# Side-chain choices in a minibinder for ribosomal protein uS4

The starting design is a 79-residue minibinder that lays two helices against small ribosomal subunit protein uS4.

Target sequence: MLKMKRQKKKFERPKRPWDKVRIEEEKKLTQNYGLRRKKEIWRAESILRNYRRLARELAAKRDKEKEKILLDKLFKMGLIKKDADLDDVLALTVENILDRRLQTLVFKKGLARTVKLSRQYIVHGHITFEGRKMRWPSMLVPLGGEEKISFYEKSKIKGVKS

Starting binder: QEERERRRLRNRLIHERQRASIIEQYRRMAREYIAKIDASLDPFWRRIYEQELRLFQEEVADILEDLEEELEELEEEEQ

Predicted structure:
């Protein structure tokens, strides 16, 4: 039998002046990308830290075979260009990750008038990816996958185009 | 009064169906991540996929909480 677990408070707002700059940056990101929780920013930052760490380890080892595998993966994720190198991985920003979210692309395609409405459409099952309902706003859409995003055929909500 | 109660029941049924659909999609995607982890011979990639699964599991809880909050707001409006 699984125990029910209360959500624990993990982090508080920073209390120092340099933390004020970070608080304002996080506020802009949540507003611009329609995020509900700062954890969504921290998750994107965690993804970025993992790829940066891997890039540094591969540069130190001079392992060109694994370097090519990493670069190919990040290119297919739409995060770097085809001719990128490991320095380009180190230069990635959290905005690069957030730009590839299904939520962001549904808004940019004009299927939703705002990023917040985009999130609601996705969670409520009005958006398909590759012909299947996708209820995950944070899904990272691979390069070229933008064209595979559409309304669910039986949705009562009609798309809004800009 | 009767119309309010019908709307409350409808909202709860819709909520339950959405919740069930999200849980089913989570199970399918989690199985796909687990398959990637099991197939990974390189410890670097295995650790990346494991981290992605953990982040994914945390997001499920957040999405379900959002739906619960939406239902609570609808029920308050019906009061």
């Amino acid at each position: 039998m699984l125990k029910m677990k209360r959500q624990k408070k993990k982090f508080e707002r920073p209390k120092r002046p340099w933390d004020k700059v970070r608080i304002e940056e996080e506020k802009k990101l949540t507003q611009n990308y329609g995020l509900r929780r700062k954890k969504e920013i921290w998750r994107a930052e965690s993804i970025l830290r993992n790829y940066r760490r891997l890039a540094r380890e591969l540069a130190a080892k001079r392992d060109k075979e694994k370097e090519k595998i990493l670069l190919d993966k990040l290119f297919k994720m739409g995060l770097i260009k085809k001719d990128a190198d490991l320095d380009d991985v180190l230069a990635l920003t959290v905005e690069n990750i957030l730009d590839r979210r299904l939520q962001t692309l549904v808004f940019k395609k004009g299927l939703a008038r705002t990023v917040k409405l985009s999130r609601q459409y996705i969670v409520h099952g009005h958006i398909t990816f590759e012909g299947r309902k996708m209820r995950w706003p944070s899904m990272l859409v691979p390069l070229g996958g933008e064209e595979k995003i559409s309304f669910y055929e039986k949705s009562k909500i009609k798309g809004v185009k800009s | 009064q009767e119309e309010r109660e019908r709307r409350r029941l409808r909202n709860r049924l819709i909520h339950e169906r959405q919740r069930a659909s999200i849980i089913e999609q989570y199970r399918r995607m989690a199985r796909e991540y687990i398959a990637k982890i099991d197939a990974s011979l390189d410890p670097f990639w295995r650790r990346i996929y494991e981290q992605e699964l953990r982040l994914f599991q945390e997001e499920v809880a957040d999405i379900l909480e959002d739906l619960e909050e939406e239902l609570e707001e609808l029920e308050e409006e019906e009061q």

The binder's first helix lies beside the target loop carrying Arg135 and Trp136. Its second runs from a hydrophobic patch around target Tyr51 and Leu54 to a basic stretch including Arg36, Arg37, Lys39 and Arg43.

All structures here are computer models, and every binding outcome is predicted from them rather than measured. Each mutant is made from, and compared with, the incumbent, the best design so far.

## 1. Ile22→Thr

Binder Ile22 rests against target Arg135 and Trp136. What does a smaller, more polar threonine do here?

Predicted affinity stays about level. Thr22 only grazes Arg135, while new contacts appear elsewhere, including a salt bridge from binder Arg47 to target Glu57. These may offset the lost packing. Ile22 stays.

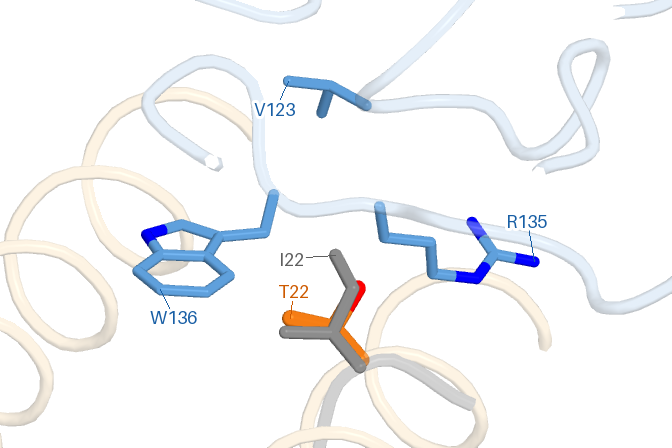
Ile22→Thr beside target Val123, Arg135 and Trp136, with the old side chain gray, the new one orange and target residues blue. These views use one predicted model apiece and draw its polar contacts as dashes; the description keeps to bonds found in a majority of the models.

## 2. Arg28→Glu

Binder Arg28, on the first helix, has no lasting contact with the target. What follows from reversing its charge?

Predicted binding is essentially unchanged. Glu28 forms a salt bridge with target Arg132, but such a pair may gain little over contact with water. The mutation is not kept.

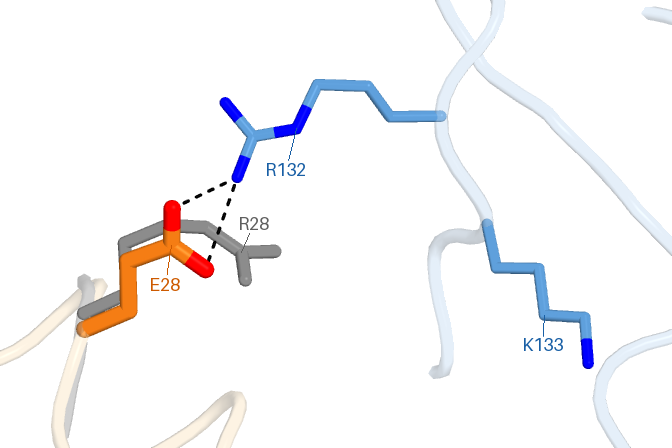
Arg28→Glu with target Arg132 and Lys133.

## 3. Glu59→Thr

On the second helix, binder Glu59 lies against target Arg43 and hydrogen-bonds to Ser138. How does threonine compare?

The mutation is predicted to weaken binding. Thr59 only brushes Arg43, Trp136 and Ser138, probably too short to keep the hydrogen bond, and it offers no negative charge to this basic surface. Glu59 stays.

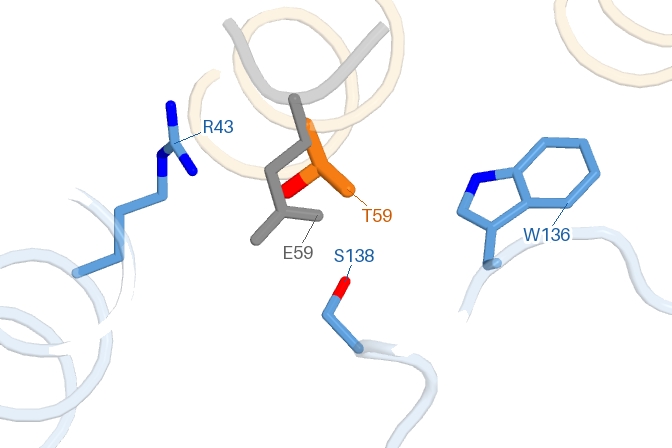
Glu59→Thr with target Arg43, Trp136 and Ser138.

## 4. Asp62→Ser

Binder Asp62 forms salt bridges with target Arg37, Lys39 and Arg43. What happens with a neutral serine?

Predicted affinity falls sharply. Ser62 hydrogen-bonds to Arg43, but the position's salt bridges vanish, and binder Trp45 loses contact with target Tyr51 and Leu54. A hydroxyl apparently cannot replace a carboxylate amid these positive charges. The incumbent stands.

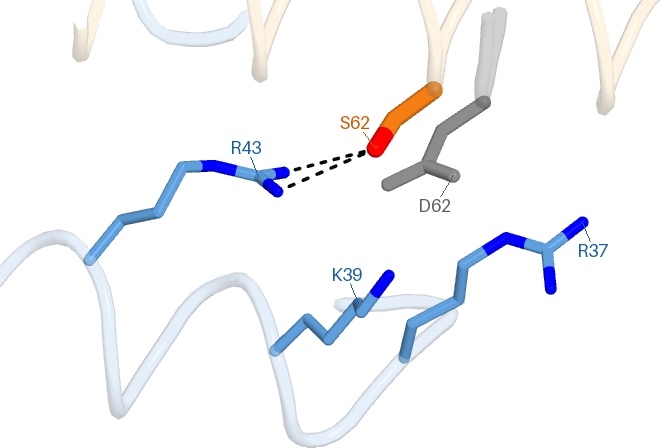
Asp62→Ser with target Arg37, Lys39 and Arg43.

## 5. Glu65→Asp

Binder Glu65 also pairs with target Arg37. What is the effect of a shorter acid?

The change is expected to make little difference. Asp65 hardly reaches Arg37, suggesting that this salt bridge is dispensable, perhaps because binder Asp62 and Asp66 engage the same arginine. Glu65 is retained.

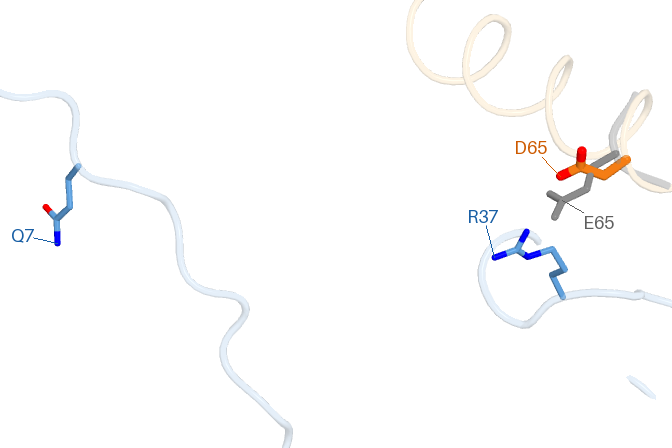
Glu65→Asp with target Gln7 and Arg37.

## 6. Gln51→Asn

Binder Gln51, on the second helix, hydrogen-bonds to target Ser46. How does a shorter amide fare?

It is predicted to strengthen binding, and the mutant becomes the incumbent. Asn51 keeps the bond to Ser46, and binder Phe44 gains contact with target Arg53. A less flexible side chain may make the same bond at lower entropic cost, though the contacts alone do not settle the cause.

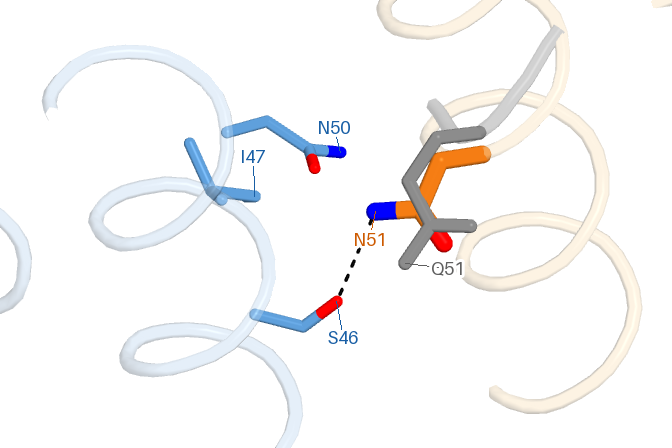
Gln51→Asn with target Ser46, Ile47 and Asn50.

## 7. Asp62→Ser

With Asn51 in place, binder Asp62 still bridges target Arg37, Lys39 and Arg43. What does serine do in this background?

It is again expected to hurt badly. Ser62 makes only glancing contact with Arg37 and Arg43, and binder Asn51 loses its bond to target Ser46. The charge seems to help seat the whole helix, so Asp62 stays.

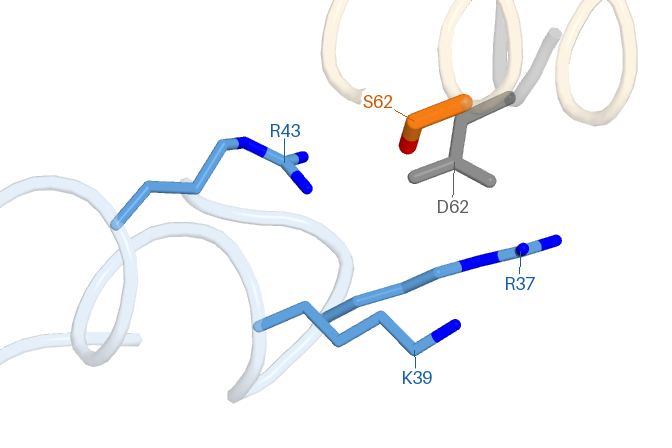
Asp62→Ser with target Arg37, Lys39 and Arg43.

## 8. Arg28→Tyr

In the incumbent, binder Arg28 sits near the likewise positive target Arg132. What comes of an uncharged aromatic ring?

Predicted affinity hardly moves. Tyr28 removes the like-charge pairing but finds no stable partner. Together with the glutamate mutant, this suggests that charge matters little here. Arg28 remains.

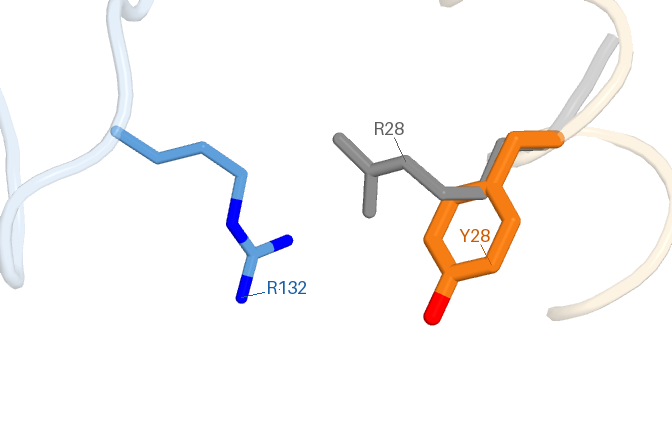
Arg28→Tyr with target Arg132.

## 9. Tyr26→Ala

Binder Tyr26, on the first helix, now only skims target Trp136. What happens when it is cut back to alanine?

Predicted affinity rises, making this mutant the incumbent. Ala26 nestles against Trp136, and binder Gln18 trades a hydrogen bond to target His124 for one to Arg135. Removing the ring plausibly lets the helix settle more snugly against the tryptophan.

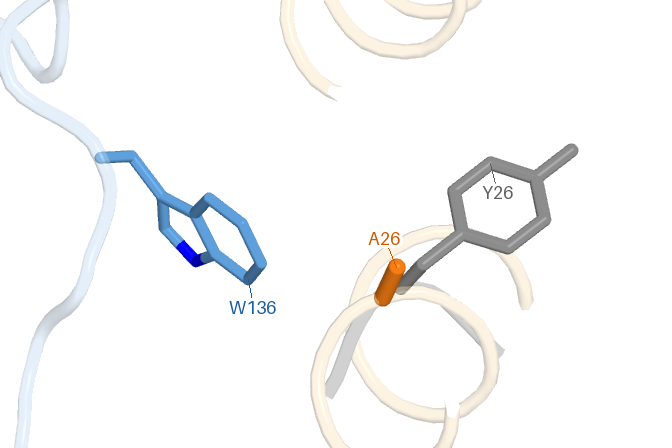
Tyr26→Ala with target Trp136.

## 10. Ile22→Thr

A turn away from Ala26, binder Ile22 still contacts target Arg135 and Trp136. How does threonine do now?

It is expected neither to help nor to hurt appreciably. Thr22 keeps the contact with Trp136 and gives up Arg135, which therefore seems to contribute little at this position. The incumbent is unchanged.

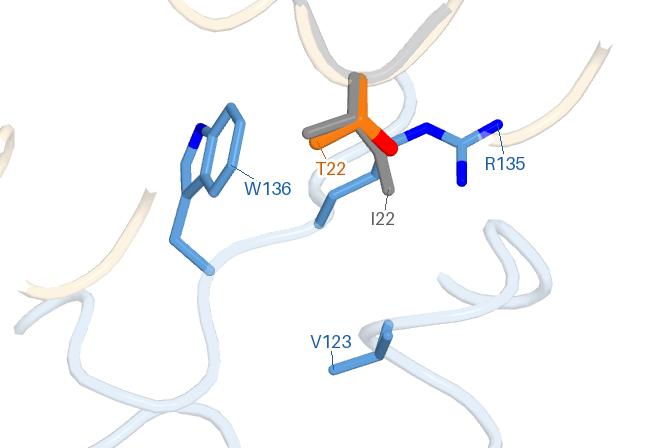
Ile22→Thr with target Val123, Arg135 and Trp136.

## 11. Ala26→Val

Binder Ala26 sits against target Trp136. What does a somewhat larger hydrophobic side chain bring?

Valine is predicted to weaken binding. Val26 has no consistent target contact, and binder Gln18 switches from target Arg135 back to His124. The branched side chain probably does not fit the space alanine occupies. Ala26 stays.

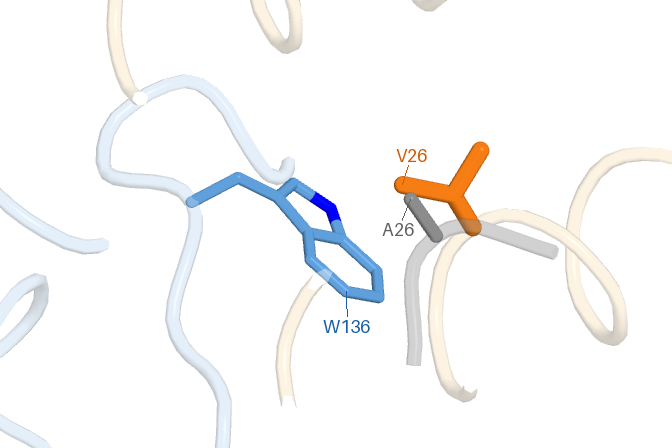
Ala26→Val with target Trp136.

## 12. Glu73→Arg

Binder Glu73, near the end of the second helix, makes no regular contact with the target. Does its charge matter?

The reversal leaves predicted binding about the same. Arg73 finds no partner either, so the position appears to lie outside the interface. The mutation is dropped.

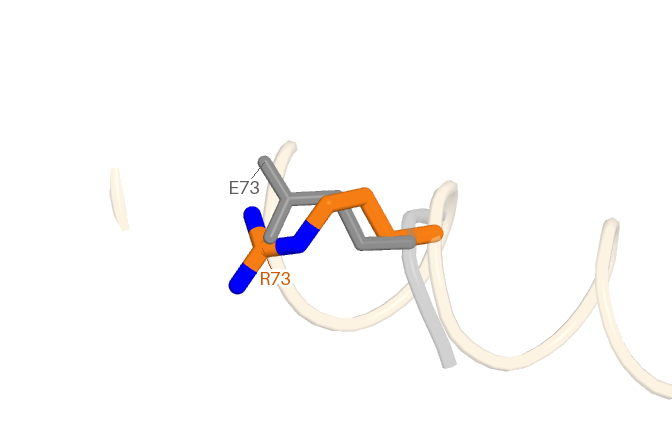
Glu73→Arg, with no target residue close enough to be drawn.

## 13. Tyr49→Glu

Binder Tyr49 hydrogen-bonds to target Lys73. How does an acid perform in its place?

Predicted affinity holds roughly steady. Despite its complementary charge, Glu49 does not engage the lysine. Gains elsewhere, such as binder Ile48 meeting target Leu54, may compensate, or the original bond may be worth little. Tyr49 is kept.

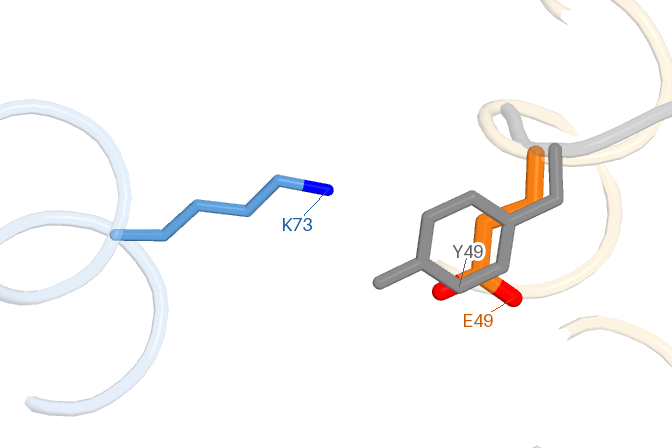
Tyr49→Glu with target Lys73.

## 14. Ile22→Ala

What if binder Ile22, lying against target Arg135 and Trp136, shrinks to alanine?

There is little predicted effect. Ala22 scarcely meets either residue, but binder Met29 now contacts Trp136 and binder Ile63 reaches target Pro137. Neighbors seem able to make up the difference. Ile22 remains.

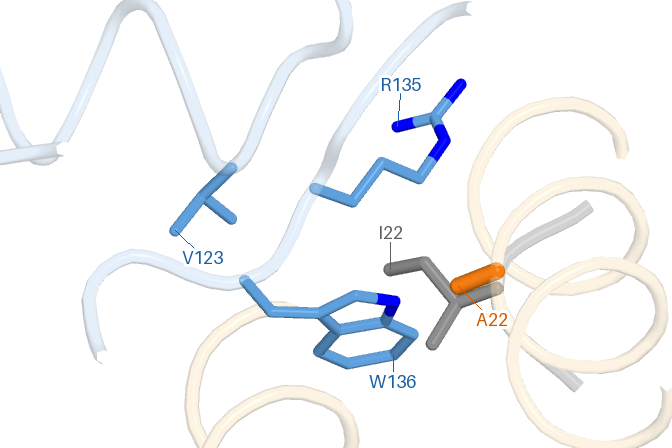
Ile22→Ala with target Val123, Arg135 and Trp136.

## 15. Ala26→Met

Methionine is long but flexible and unbranched. How does it compare with binder Ala26 against target Trp136?

The mutation is expected to hurt. Met26 makes no sustained target contact, and binder Ile22 and Val60 both lose Trp136. With tyrosine, valine and methionine all trailing alanine, size is the likely problem. The incumbent stands.

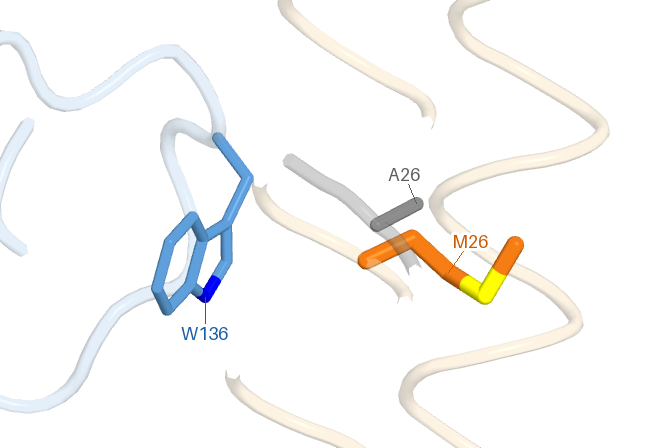
Ala26→Met with target Trp136.

## 16. Phe44→Gln

Early in the second helix, binder Phe44 leans on target Arg53, Leu54 and Glu57. What does a polar amide change?

Predicted binding is much as before. Gln44 still touches Leu54 and hydrogen-bonds to Glu57, apparently a fair exchange at this partly polar edge. Phe44 is retained.

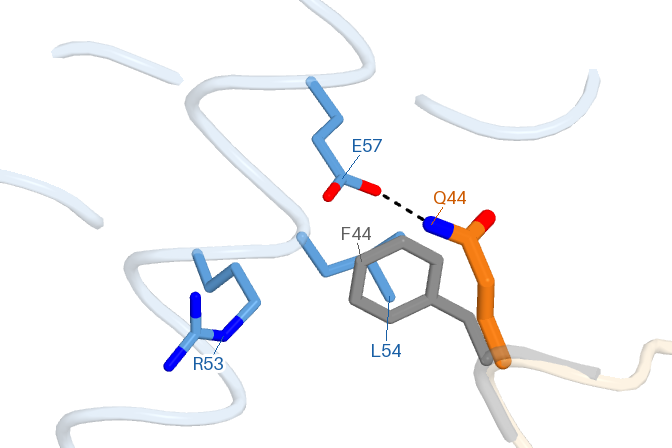
Phe44→Gln with target Arg53, Leu54 and Glu57.

## 17. Glu59→Lys

Binder Glu59 now hydrogen-bonds to target Ser138, including its backbone. What does a positive charge do here?

Predicted affinity falls steeply, and the binder shifts on the target. Lys59 lies against Arg43 with no bonds to Ser138, while binder Trp45 loses target Tyr51. Lysine cannot accept those hydrogen bonds, and repulsion from Arg43 may explain why the loss is larger than with threonine. Glu59 stays.

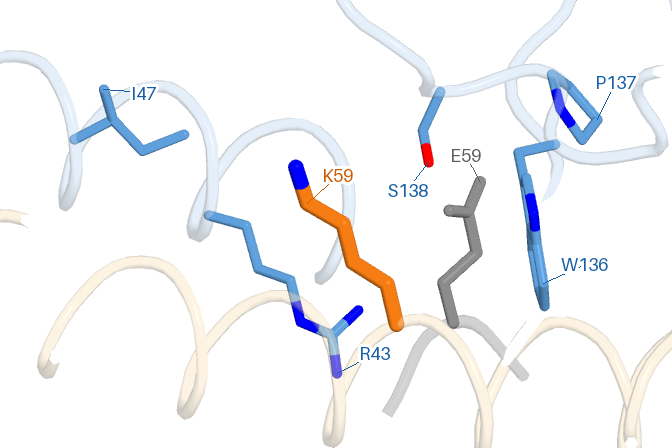
Glu59→Lys with target Arg43, Ile47, Trp136, Pro137 and Ser138.

## 18. Glu52→Tyr

Binder Glu52 hydrogen-bonds to target Tyr51. What is the result of placing a tyrosine there?

Predicted affinity is about equal. Tyr52 keeps the bond and adds packing against target Ile47 and Tyr51, but binder Trp45 loses target Ile69, which may cancel the gain. The mutation is not adopted.

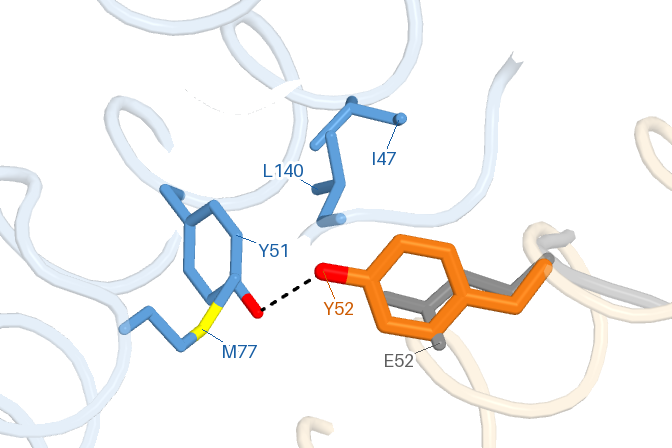
Glu52→Tyr with target Ile47, Tyr51, Met77 and Leu140.

## What this target wants from a binder

The best design carries Gln51→Asn and Tyr26→Ala. It is predicted to bind far more strongly than the starting design, and its interface is modeled with confidence.

Final binder: QEERERRRLRNRLIHERQRASIIEQARRMAREYIAKIDASLDPFWRRIYENELRLFQEEVADILEDLEEELEELEEEEQ

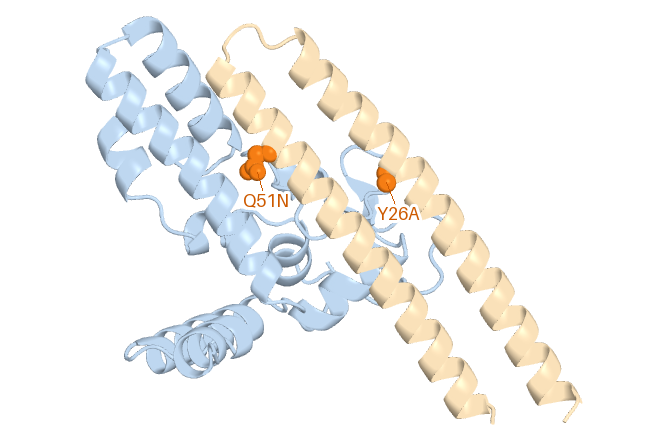
The final complex, with the target pale blue, the binder pale orange and the side chains that differ from the start as orange spheres.

The predictions favor acids at two binder positions above all: Asp62 among target Arg37, Lys39 and Arg43, and Glu59 reaching target Ser138. They also favor compact side chains at two others: alanine at 26 against target Trp136, and asparagine over glutamine at 51, bonded to target Ser46.

In the model, binder Trp45 covers the hydrophobic patch around target Tyr51 and Leu54, binder Phe56, Val60 and Ile63 gather around target Trp136, and binder Asp66 pairs with target Arg36 and Arg37. None of these is mutated here, so their importance is inferred from contacts alone.

Binder positions 22, 28, 44, 49, 52, 65 and 73 tolerate the substitutions tried, and an added salt bridge or extra packing does not by itself raise predicted affinity. The predictions argue against bulk at 26, against removing the negative charge at 59 or 62, and strongly against a lysine at 59.